# Reading a minibinder interface on a YbjN domain-containing protein, one substitution at a time

The target is a YbjN domain-containing protein from Micromonosporaceae.

Target sequence: MAPLSVQGITTALDDRGDRYYVDEDGTVGGQWGKGMLTFDRMGEQGEILHVRVVAQRRLPADRLMEAYAFCNAWNHDKLLPKAYVHDTGQGDLILAGDITTDLEHGVAAPQLGVLLHAAIVTSAQFADEVADLP

Starting binder, a 68-residue minibinder: MSVEVKGDAEYIKEYMKRMISYFIDHSPELAEFIASFDIDDLDDEELEEMHARILKFFKEFLRKYLNR

The predicted pose of the binder on its target:
Amino acid sequence: MAPLSVQGITTALDDRGDRYYVDEDGTVGGQWGKGMLTFDRMGEQGEILHVRVVAQRRLPADRLMEAYAFCNAWNHDKLLPKAYVHDTGQGDLILAGDITTDLEHGVAAPQLGVLLHAAIVTSAQFADEVADLP
Amino acid sequence: MSVEVKGDAEYIKEYMKRMISYFIDHSPELAEFIASFDIDDLDDEELEEMHARILKFFKEFLRKYLNR
């Protein structure tokens, strides 16, 4: 068991053979499927893993009710990520998802690998389904 | 400014272009910045620096619209 760390995240991604960046704030990110993902540490001790996906496809604002219905169905039918819609106010919609995991007691490397794999697969699926909407 | 990337220069350039295309219409500052150079002309050191700057624009875009 070790505290959640950027190195723990990047080691898990390296084990998958993934490509990624690490910015100066310690955010890890990249593209999986048609989603742009970030992996952040939150909380006072950096103990909370926050995974966010932003679907590469945006929808026009006049499809707001369809976007809400899609995210509602997603949240009803899927465990991860928690999906939501943001209206930019500039004529388009961002569809996104979040996964938040409290690791205040630390995490073993194999467990973190399982968490990242699940987060990536489900988040990429979300973004890919957004891309496939009519 | 320090951004660590796992990938080669061609991958980094392609990913930067995709990221830019995603939010440039919501960032006049990015549009003005990108007009000042050609990504394909950057050497490795310039590429790393430009990638880091574009990531800052992207994080600001996300903060503005997704409150993080």
């Amino acid at each position: 068991m070790a505290p959640l760390s950027v190195q723990g995240i990047t080691t898990a991604l390296d084990d998958r053979g993934d490509r990624y960046y690490v910015d100066e704030d310690g955010t890890v990110g990249g593209q999986w499927g048609k989603g742009m993902l970030t992996f952040d540490r939150m909380g006072e001790q950096g103990e909370i893993l926050h995974v966010r996906v932003v679907a590469q496809r945006r929808l026009p604002a006049d499809r707001l009710m369809e976007a809400y219905a899609f995210c509602n169905a997603w949240n009803h039918d899927k465990l991860l990520p928690k999906a939501y819609v943001h209206d930019t106010g500039q004529g388009d919609l961002i569809l996104a998802g979040d996964i938040t995991t409290d690791l205040e007691h630390g995490v073993a490397a194999p467990q973190l690998g399982v968490l990242l794999h699940a987060a990536i697969v489900t988040s990429a699926q979300f973004a890919d389904e957004v891309a496939d909407l009519p | 400014m320090s951004v660590e990337v796992k990938g080669d220069a061609e991958y980094i350039k392609e990913y930067m272009k995709r990221m830019i295309s995603y939010f440039i219409d919501h960032s006049p500052e990015l549009a003005e910045f990108i007009a000042s150079f050609d990504i394909d002309d950057l050497d490795d050191e310039e590429l790393e620096e430009m990638h880091a700057r574009i990531l800052k624009f992207f994080k600001e875009f996300l903060r503005k619209y997704l409150n993080r």

The structures here are computed models, and each verdict on binding is inferred from how the modelled interface scores; nothing has been measured.

## Y65D

The Y65D variant looks like a worse binder than the working design, which at this point is the starting design, so by prediction the substitution is dropped. Y65 sits near the end of the binder's third helix. Its ring packs on the target's H86, T88 and I94, it hydrogen-bonds to Q90, and its backbone hydrogen-bonds to H86. With D65 the model settles on no reliable placement, so the new contacts cannot be read. A likely reason for the loss is that aspartate is small and charged, and cannot replace an aromatic ring against these residues.

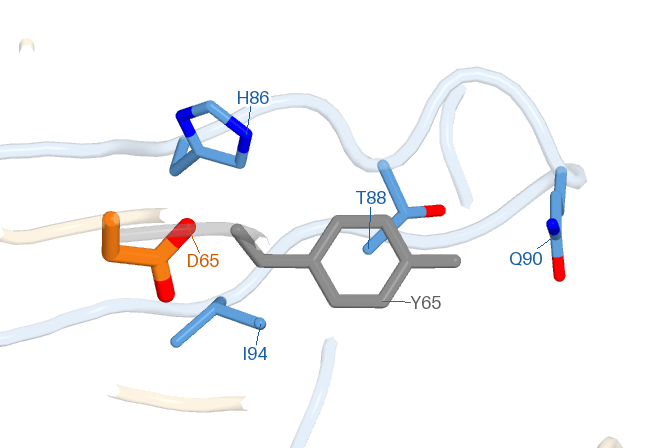
Y65D laid onto the earlier design's pose, with the old side chain in gray, the new one in orange and the target's H86, T88, Q90 and I94 in blue. In every panel, a dashed line is a polar contact in that particular model; some don't hold up in repeat predictions, and the text doesn't count them.

## H51F

After H51F, the binder is predicted to hold on to the target far more tightly than the working design does, and F51 is carried forward. Position 51 is on the third helix, where both the old histidine and the new phenylalanine pack on the target's Y21. The partner is the same but the chemistry differs: phenylalanine is more hydrophobic, which probably suits a tyrosine ring better. Other contacts shift too. The binder's S2 gains backbone pairing with E24, V3 reaches Y21 and Y15 reaches M36, while H26 loses its packing on T88 and K59 its hydrogen bond to T27.

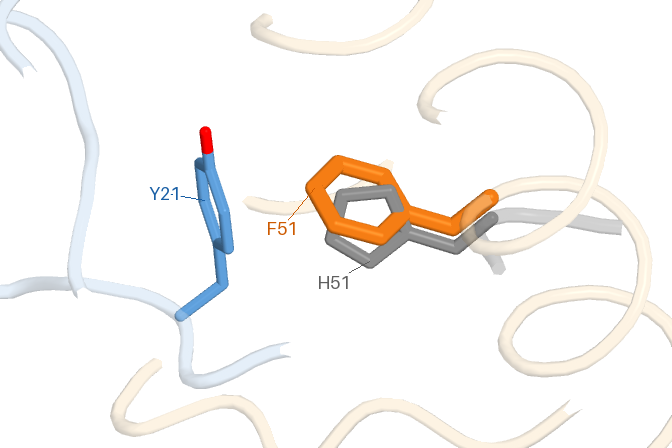
H51F at the target's Y21.

## S2K

The predicted affinity conferred by S2K equals that of the working design, so S2 stays. This residue lies in the loop at the binder's start, and its contact with the target's E24 is a backbone-to-backbone hydrogen bond. K2 keeps that bond. Lysine could in principle attract the negative charge of E24, but the model shows no salt bridge, which fits the lack of change.

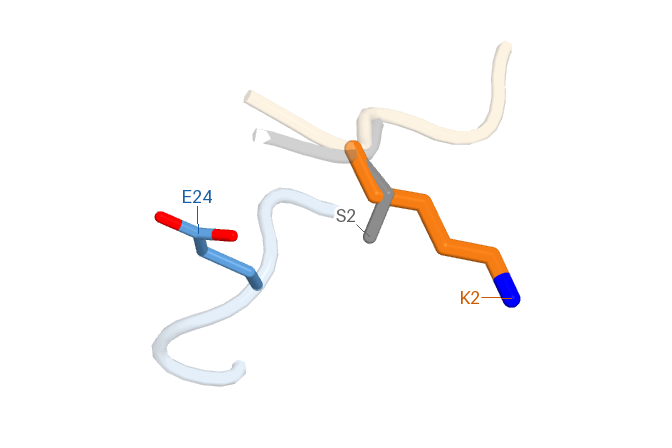
S2K beside the target's E24.

## G7Q

If G7Q is introduced, the predicted verdict for binding is impairment, and a large one; G7 is kept. G7 is in the loop between the binder's first strand and first helix, close to the target's R19 but hardly in contact with it. Q7 does pack on R19, and new contacts appear elsewhere, including a hydrogen bond from K59 to T27. The contact list therefore does not explain the drop. Glycine has no side chain, so this loop may simply have little room for one.

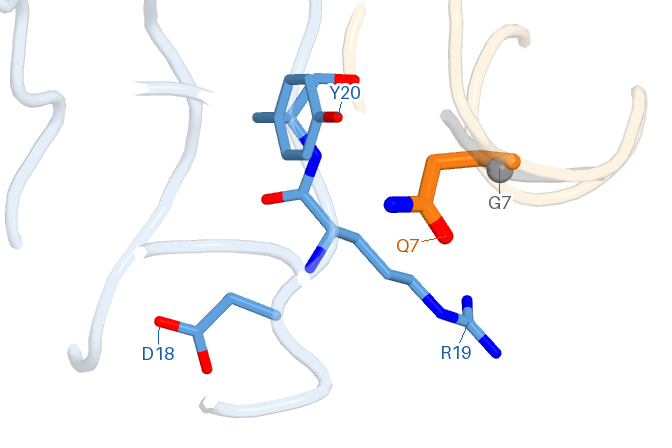
G7Q near the target's D18, R19 and Y20.

## L62Y

L62Y was evaluated for its effect on binding to the target, and the predicted call is unfavorable; L62 remains. This third-helix leucine packs on the target's V54, and Y62 does so as well. Around it, though, V3 loses its packing on Y21 and D23, and L66 loses I94. The binder's Y22 gains a side-chain hydrogen bond to the backbone of A55, and K59 gains one to T27, apparently without compensating. Tyrosine is bulkier and more polar than leucine, and may fit less well beside V54.

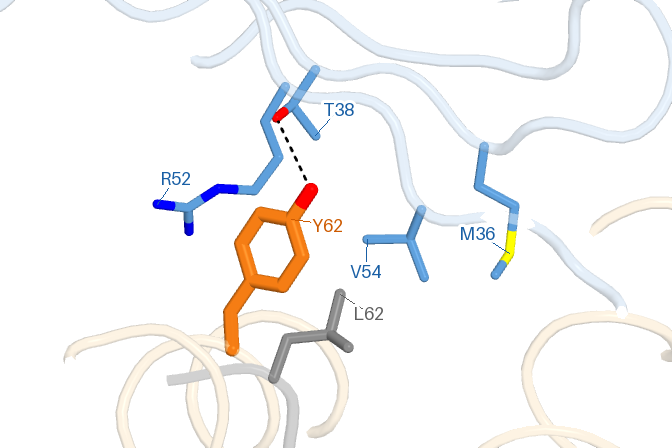
L62Y with the target's M36, T38, R52 and V54.

## E4D

The E4D variant looks like neither a better nor a worse binder than the working design, by prediction, and E4 stays. Residue 4 is on the binder's first strand, where it pairs backbone to backbone with the target's V22. D4 pairs in the same way. The substitution shortens the side chain but keeps its negative charge, and the contact that matters here seems to belong to the backbone.

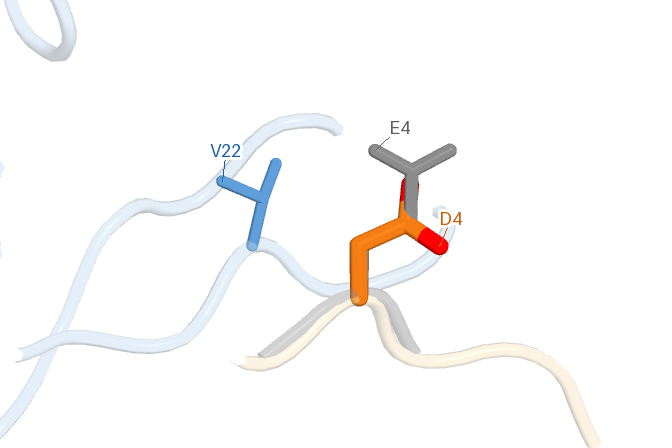
E4D alongside the target's V22.

## Y22N

After Y22N, the binder is predicted to hold on to the target more loosely than the working design does, so Y22 is retained. This first-helix tyrosine packs on the target's M36, V54, Q56 and R58, and its backbone hydrogen-bonds to R58. N22 keeps the backbone bond and the packing on M36 but loses the other three packing contacts. The binder's F58 also loses M36, and L62 loses V54. Asparagine is smaller and has no aromatic ring, so it probably covers too little of this surface.

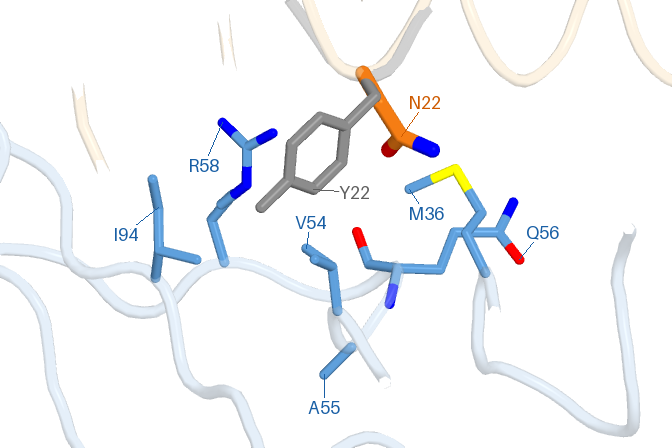
Y22N with the target's M36, V54, A55, Q56, R58 and I94.

## L55V

The predicted affinity conferred by L55V equals that of the working design, and L55 stays in place. This third-helix residue packs on the target's Y21, as F51 does. V55 still packs there. Valine is only slightly smaller than leucine and equally nonpolar, so the contact likely keeps its character. V3 loses its packing on D23, while K59 gains a hydrogen bond to T27.

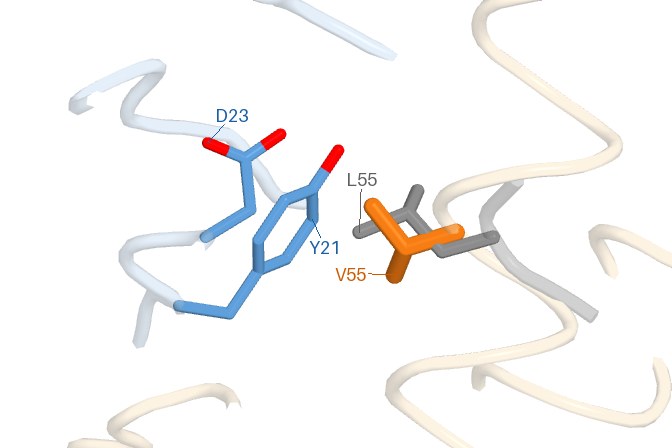
L55V near the target's Y21 and D23.

## L62I

If L62I is introduced, the predicted verdict for binding is no change, and L62 is kept. I62 packs on the target's V54 just as leucine does. The two side chains are the same size and both nonpolar. Read with L62Y, this suggests that the position accepts a different aliphatic shape more readily than a large, partly polar ring.

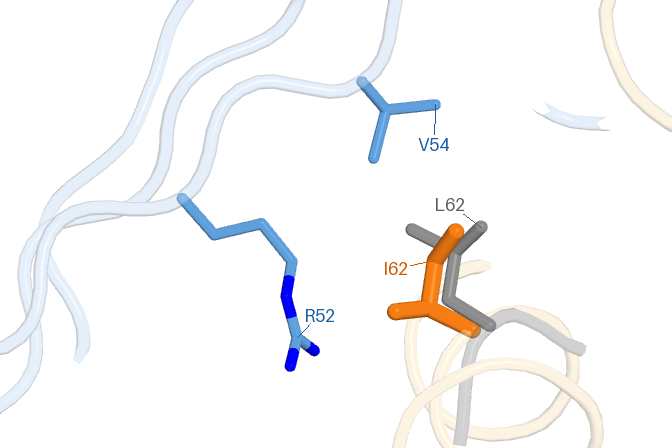
L62I against the target's R52 and V54.

## R68Q

R68Q was evaluated for its effect on binding to the target, and the predicted call is neutral; R68 stays. At the binder's last position, arginine packs on the target's H50 and its backbone hydrogen-bonds to R52. Q68 packs on R52 instead. The substitution gives up those contacts, but it also removes a positive charge near the positively charged R52, and the two effects may roughly cancel.

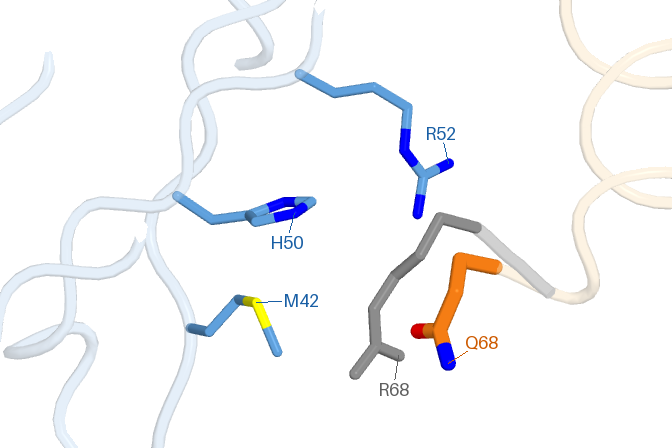
R68Q near the target's M42, H50 and R52.

## K6R

The K6R variant looks like neither a better nor a worse binder than the working design, again by prediction, so K6 is kept. K6, on the first strand, forms a salt bridge with the target's D14, pairs backbone to backbone with Y20 and packs on Y20. R6 does all three. Since both residues are long and positively charged, a near-equal result is unsurprising, although H26 loses a hydrogen bond to R58.

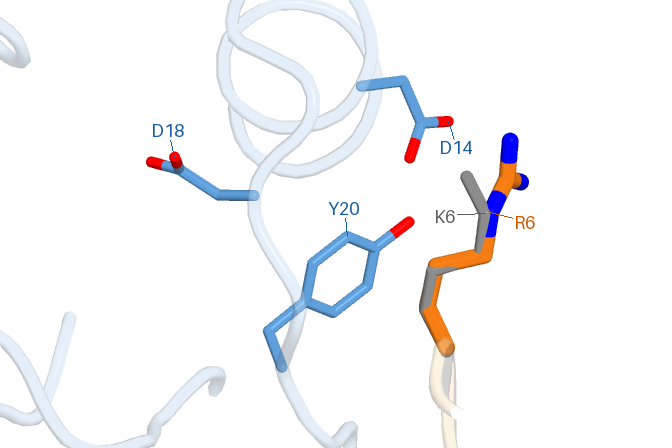
K6R with the target's D14, D18 and Y20.

## D8E

After D8E, the binder is predicted to hold on to the target more loosely than the working design does, and D8 remains. D8 is in the loop before the first helix and makes only slight contact with the target's R19. The longer E8 forms a salt bridge with R19. That looks like a gain on paper, so the contacts do not account for the worse result.

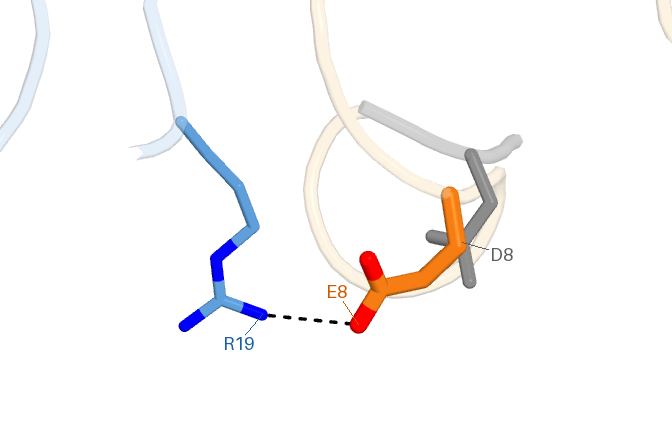
D8E beside the target's R19.

## H26D

The predicted affinity conferred by H26D equals that of the working design, and H26 stays. Near the end of the first helix, H26 hydrogen-bonds to the target's R58 and D92 and packs on Q90. D26 forms a salt bridge with R58 but loses the other two contacts. Its negative charge suits R58 but not the nearby, also negative, D92, which may be why the exchange comes out even.

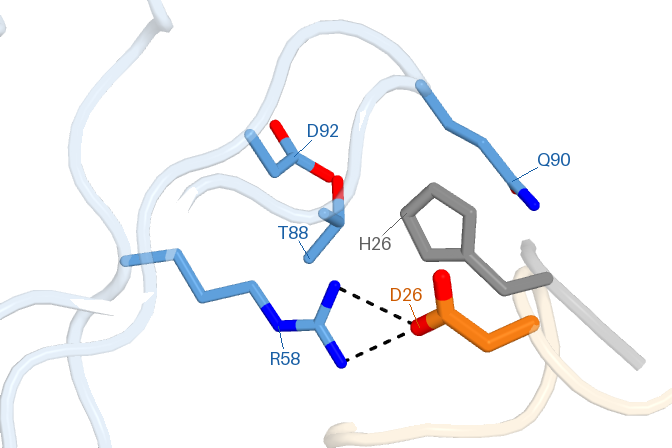
H26D with the target's R58, T88, Q90 and D92.

## R18L

If R18L is introduced, the predicted verdict for binding is improvement, and L18 joins F51 in the working design. R18 faces the target from the first helix, packing on Q31 and hydrogen-bonding to it. L18 gives up the hydrogen bond but packs on Q31, M36 and Q56. A nonpolar side chain probably suits M36 better than a charged one. The binder's V3 loses its packing on D23.

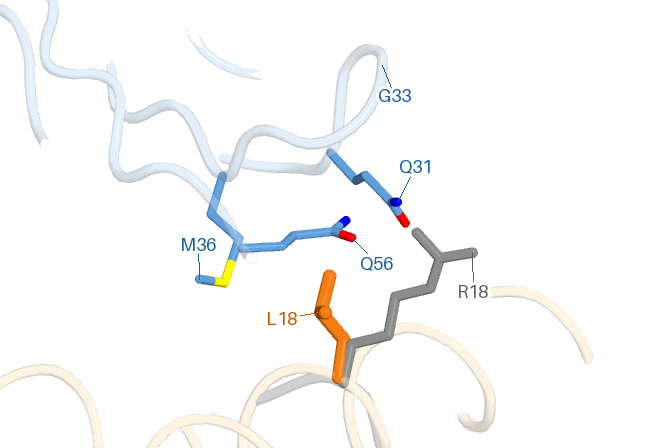
R18L with the target's Q31, G33, M36 and Q56.

## V5T

V5T was evaluated for its effect on binding to the target, and the predicted call is unfavorable; V5 is kept. This first-strand valine only grazes the target's Y20 and Y21. T5 packs on Y21, while V3 trades Y21 for D23. The contacts give no clear reason for the loss. Threonine is about the size of valine but more polar, which may be less welcome beside two tyrosines.

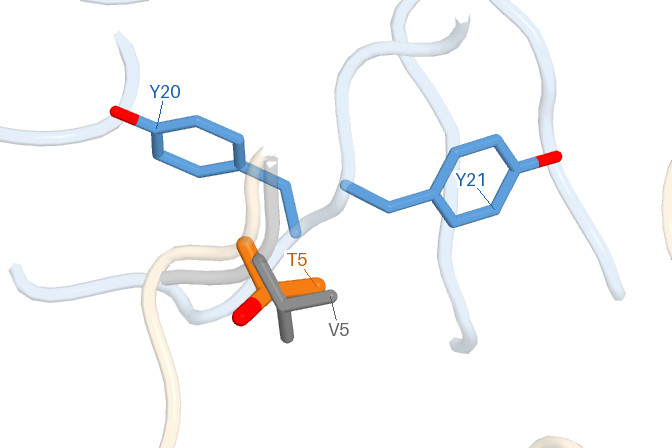
V5T next to the target's Y20 and Y21.

## L66M

The L66M variant is predicted to be neither a better nor a worse binder than the working design, so L66 stays. On the third helix, L66 packs on the target's R52, H86 and I94. M66 keeps all three and adds V54 and Y84, but the binder's L62 loses V54. Both side chains are nonpolar, and the added contacts bring no predicted benefit.

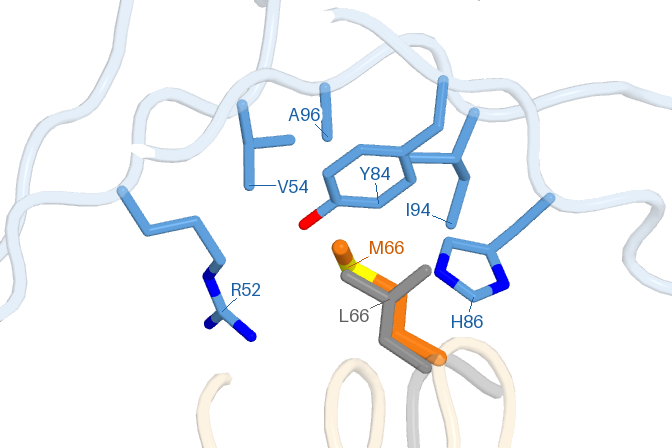
L66M with the target's R52, V54, Y84, H86, I94 and A96.

## Y11F

After Y11F, the binder is predicted to hold on to the target about as tightly as the working design does, and Y11 is kept. Y11, early in the first helix, packs on the target's R19 and Y20, and F11 does the same. The substitution removes only the hydroxyl group, which has no listed bond to the target. A new salt bridge between the binder's E14 and R19 does not shift the verdict.

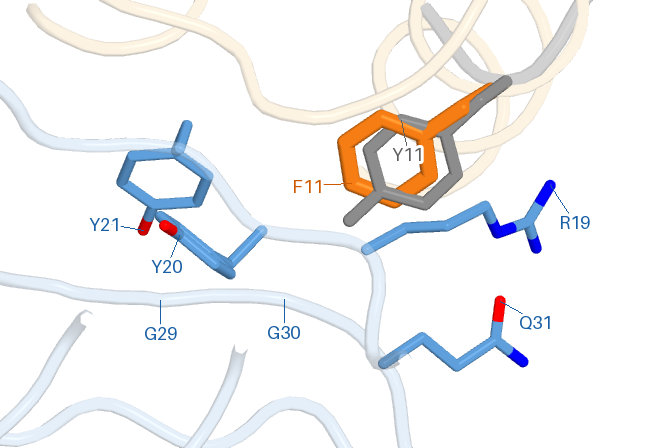
Y11F with the target's R19, Y20, Y21, G29, G30 and Q31.

## S2F

The predicted affinity conferred by S2F equals that of the working design, and S2 stays. In the current model S2 lies close to the target's D23 and E24 with little real contact. F2 restores the backbone pairing with E24, but its ring has no listed packing partner, so the added hydrophobic surface probably contributes little.

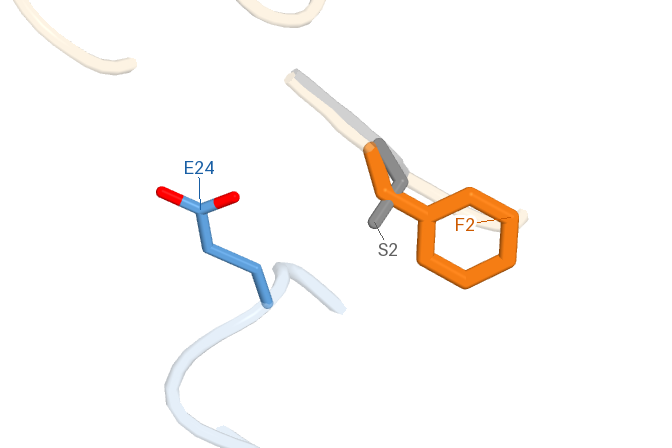
S2F beside the target's E24.

## H26N

If H26N is introduced, the predicted verdict for binding is improvement, and N26 is carried forward. H26 hydrogen-bonds to the target's R58 and D92 and packs on Q90; N26 hydrogen-bonds to R58 and Q90. The neighboring D25 loses its salt bridge with R58, but also its unfavorable closeness to D92. Asparagine is polar yet uncharged, so it can meet R58 without setting a negative charge near D92, as aspartate would.

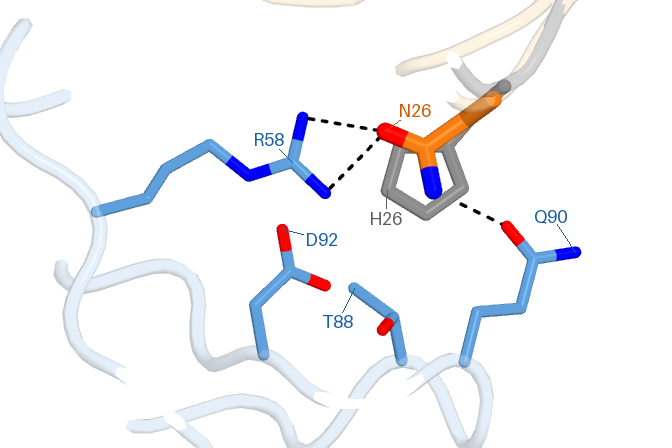
H26N with the target's R58, T88, Q90 and D92.

## The final design

The best design overall combines H51F/R18L/H26N, and it is predicted to bind far better than the starting design.

Final binder sequence: MSVEVKGDAEYIKEYMKLMISYFIDNSPELAEFIASFDIDDLDDEELEEMFARILKFFKEFLRKYLNR

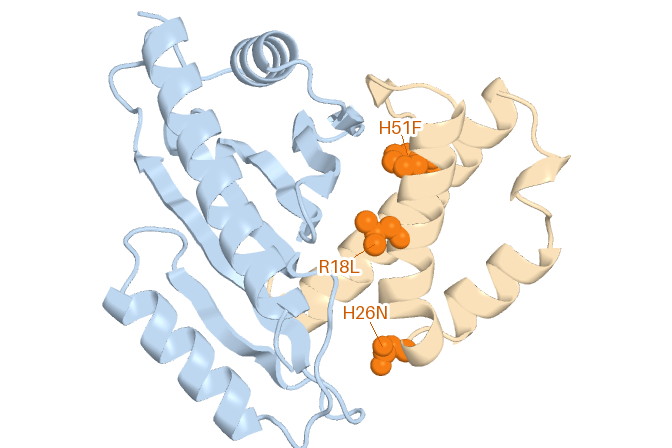
The whole final complex, with the target in pale blue, the binder in pale orange and the side chains that differ from the start as orange spheres.

## What this target wants from a binder

The predictions favor a binder that lays nonpolar and aromatic side chains across the target's strands. Position 51 wants a hydrophobic ring on Y21, with an aliphatic neighbor at 55. Position 18 does better nonpolar, near M36, than charged. Tyrosine is worth keeping at 22, over M36, V54, Q56 and R58, and at 65, over H86, T88 and I94. Position 62 accepts leucine or isoleucine beside V54 but not tyrosine, and 66 accepts leucine or methionine.

Polar side chains pay off where they match their partners. Position 6 needs a long positive side chain for D14, and position 26 favors neutral asparagine between R58 and D92. K59, which bridges D23 and D25, was never varied, so its importance remains an assumption.

At the first strand and the loop before it, backbone pairing does much of the work, and positions 2 and 4 tolerate change. Position 5 is less forgiving: threonine is predicted to weaken binding there. The predictions also advise against filling in G7 or lengthening D8, even though both substitutions add contacts with R19. A new contact is not, by itself, evidence of a better binder.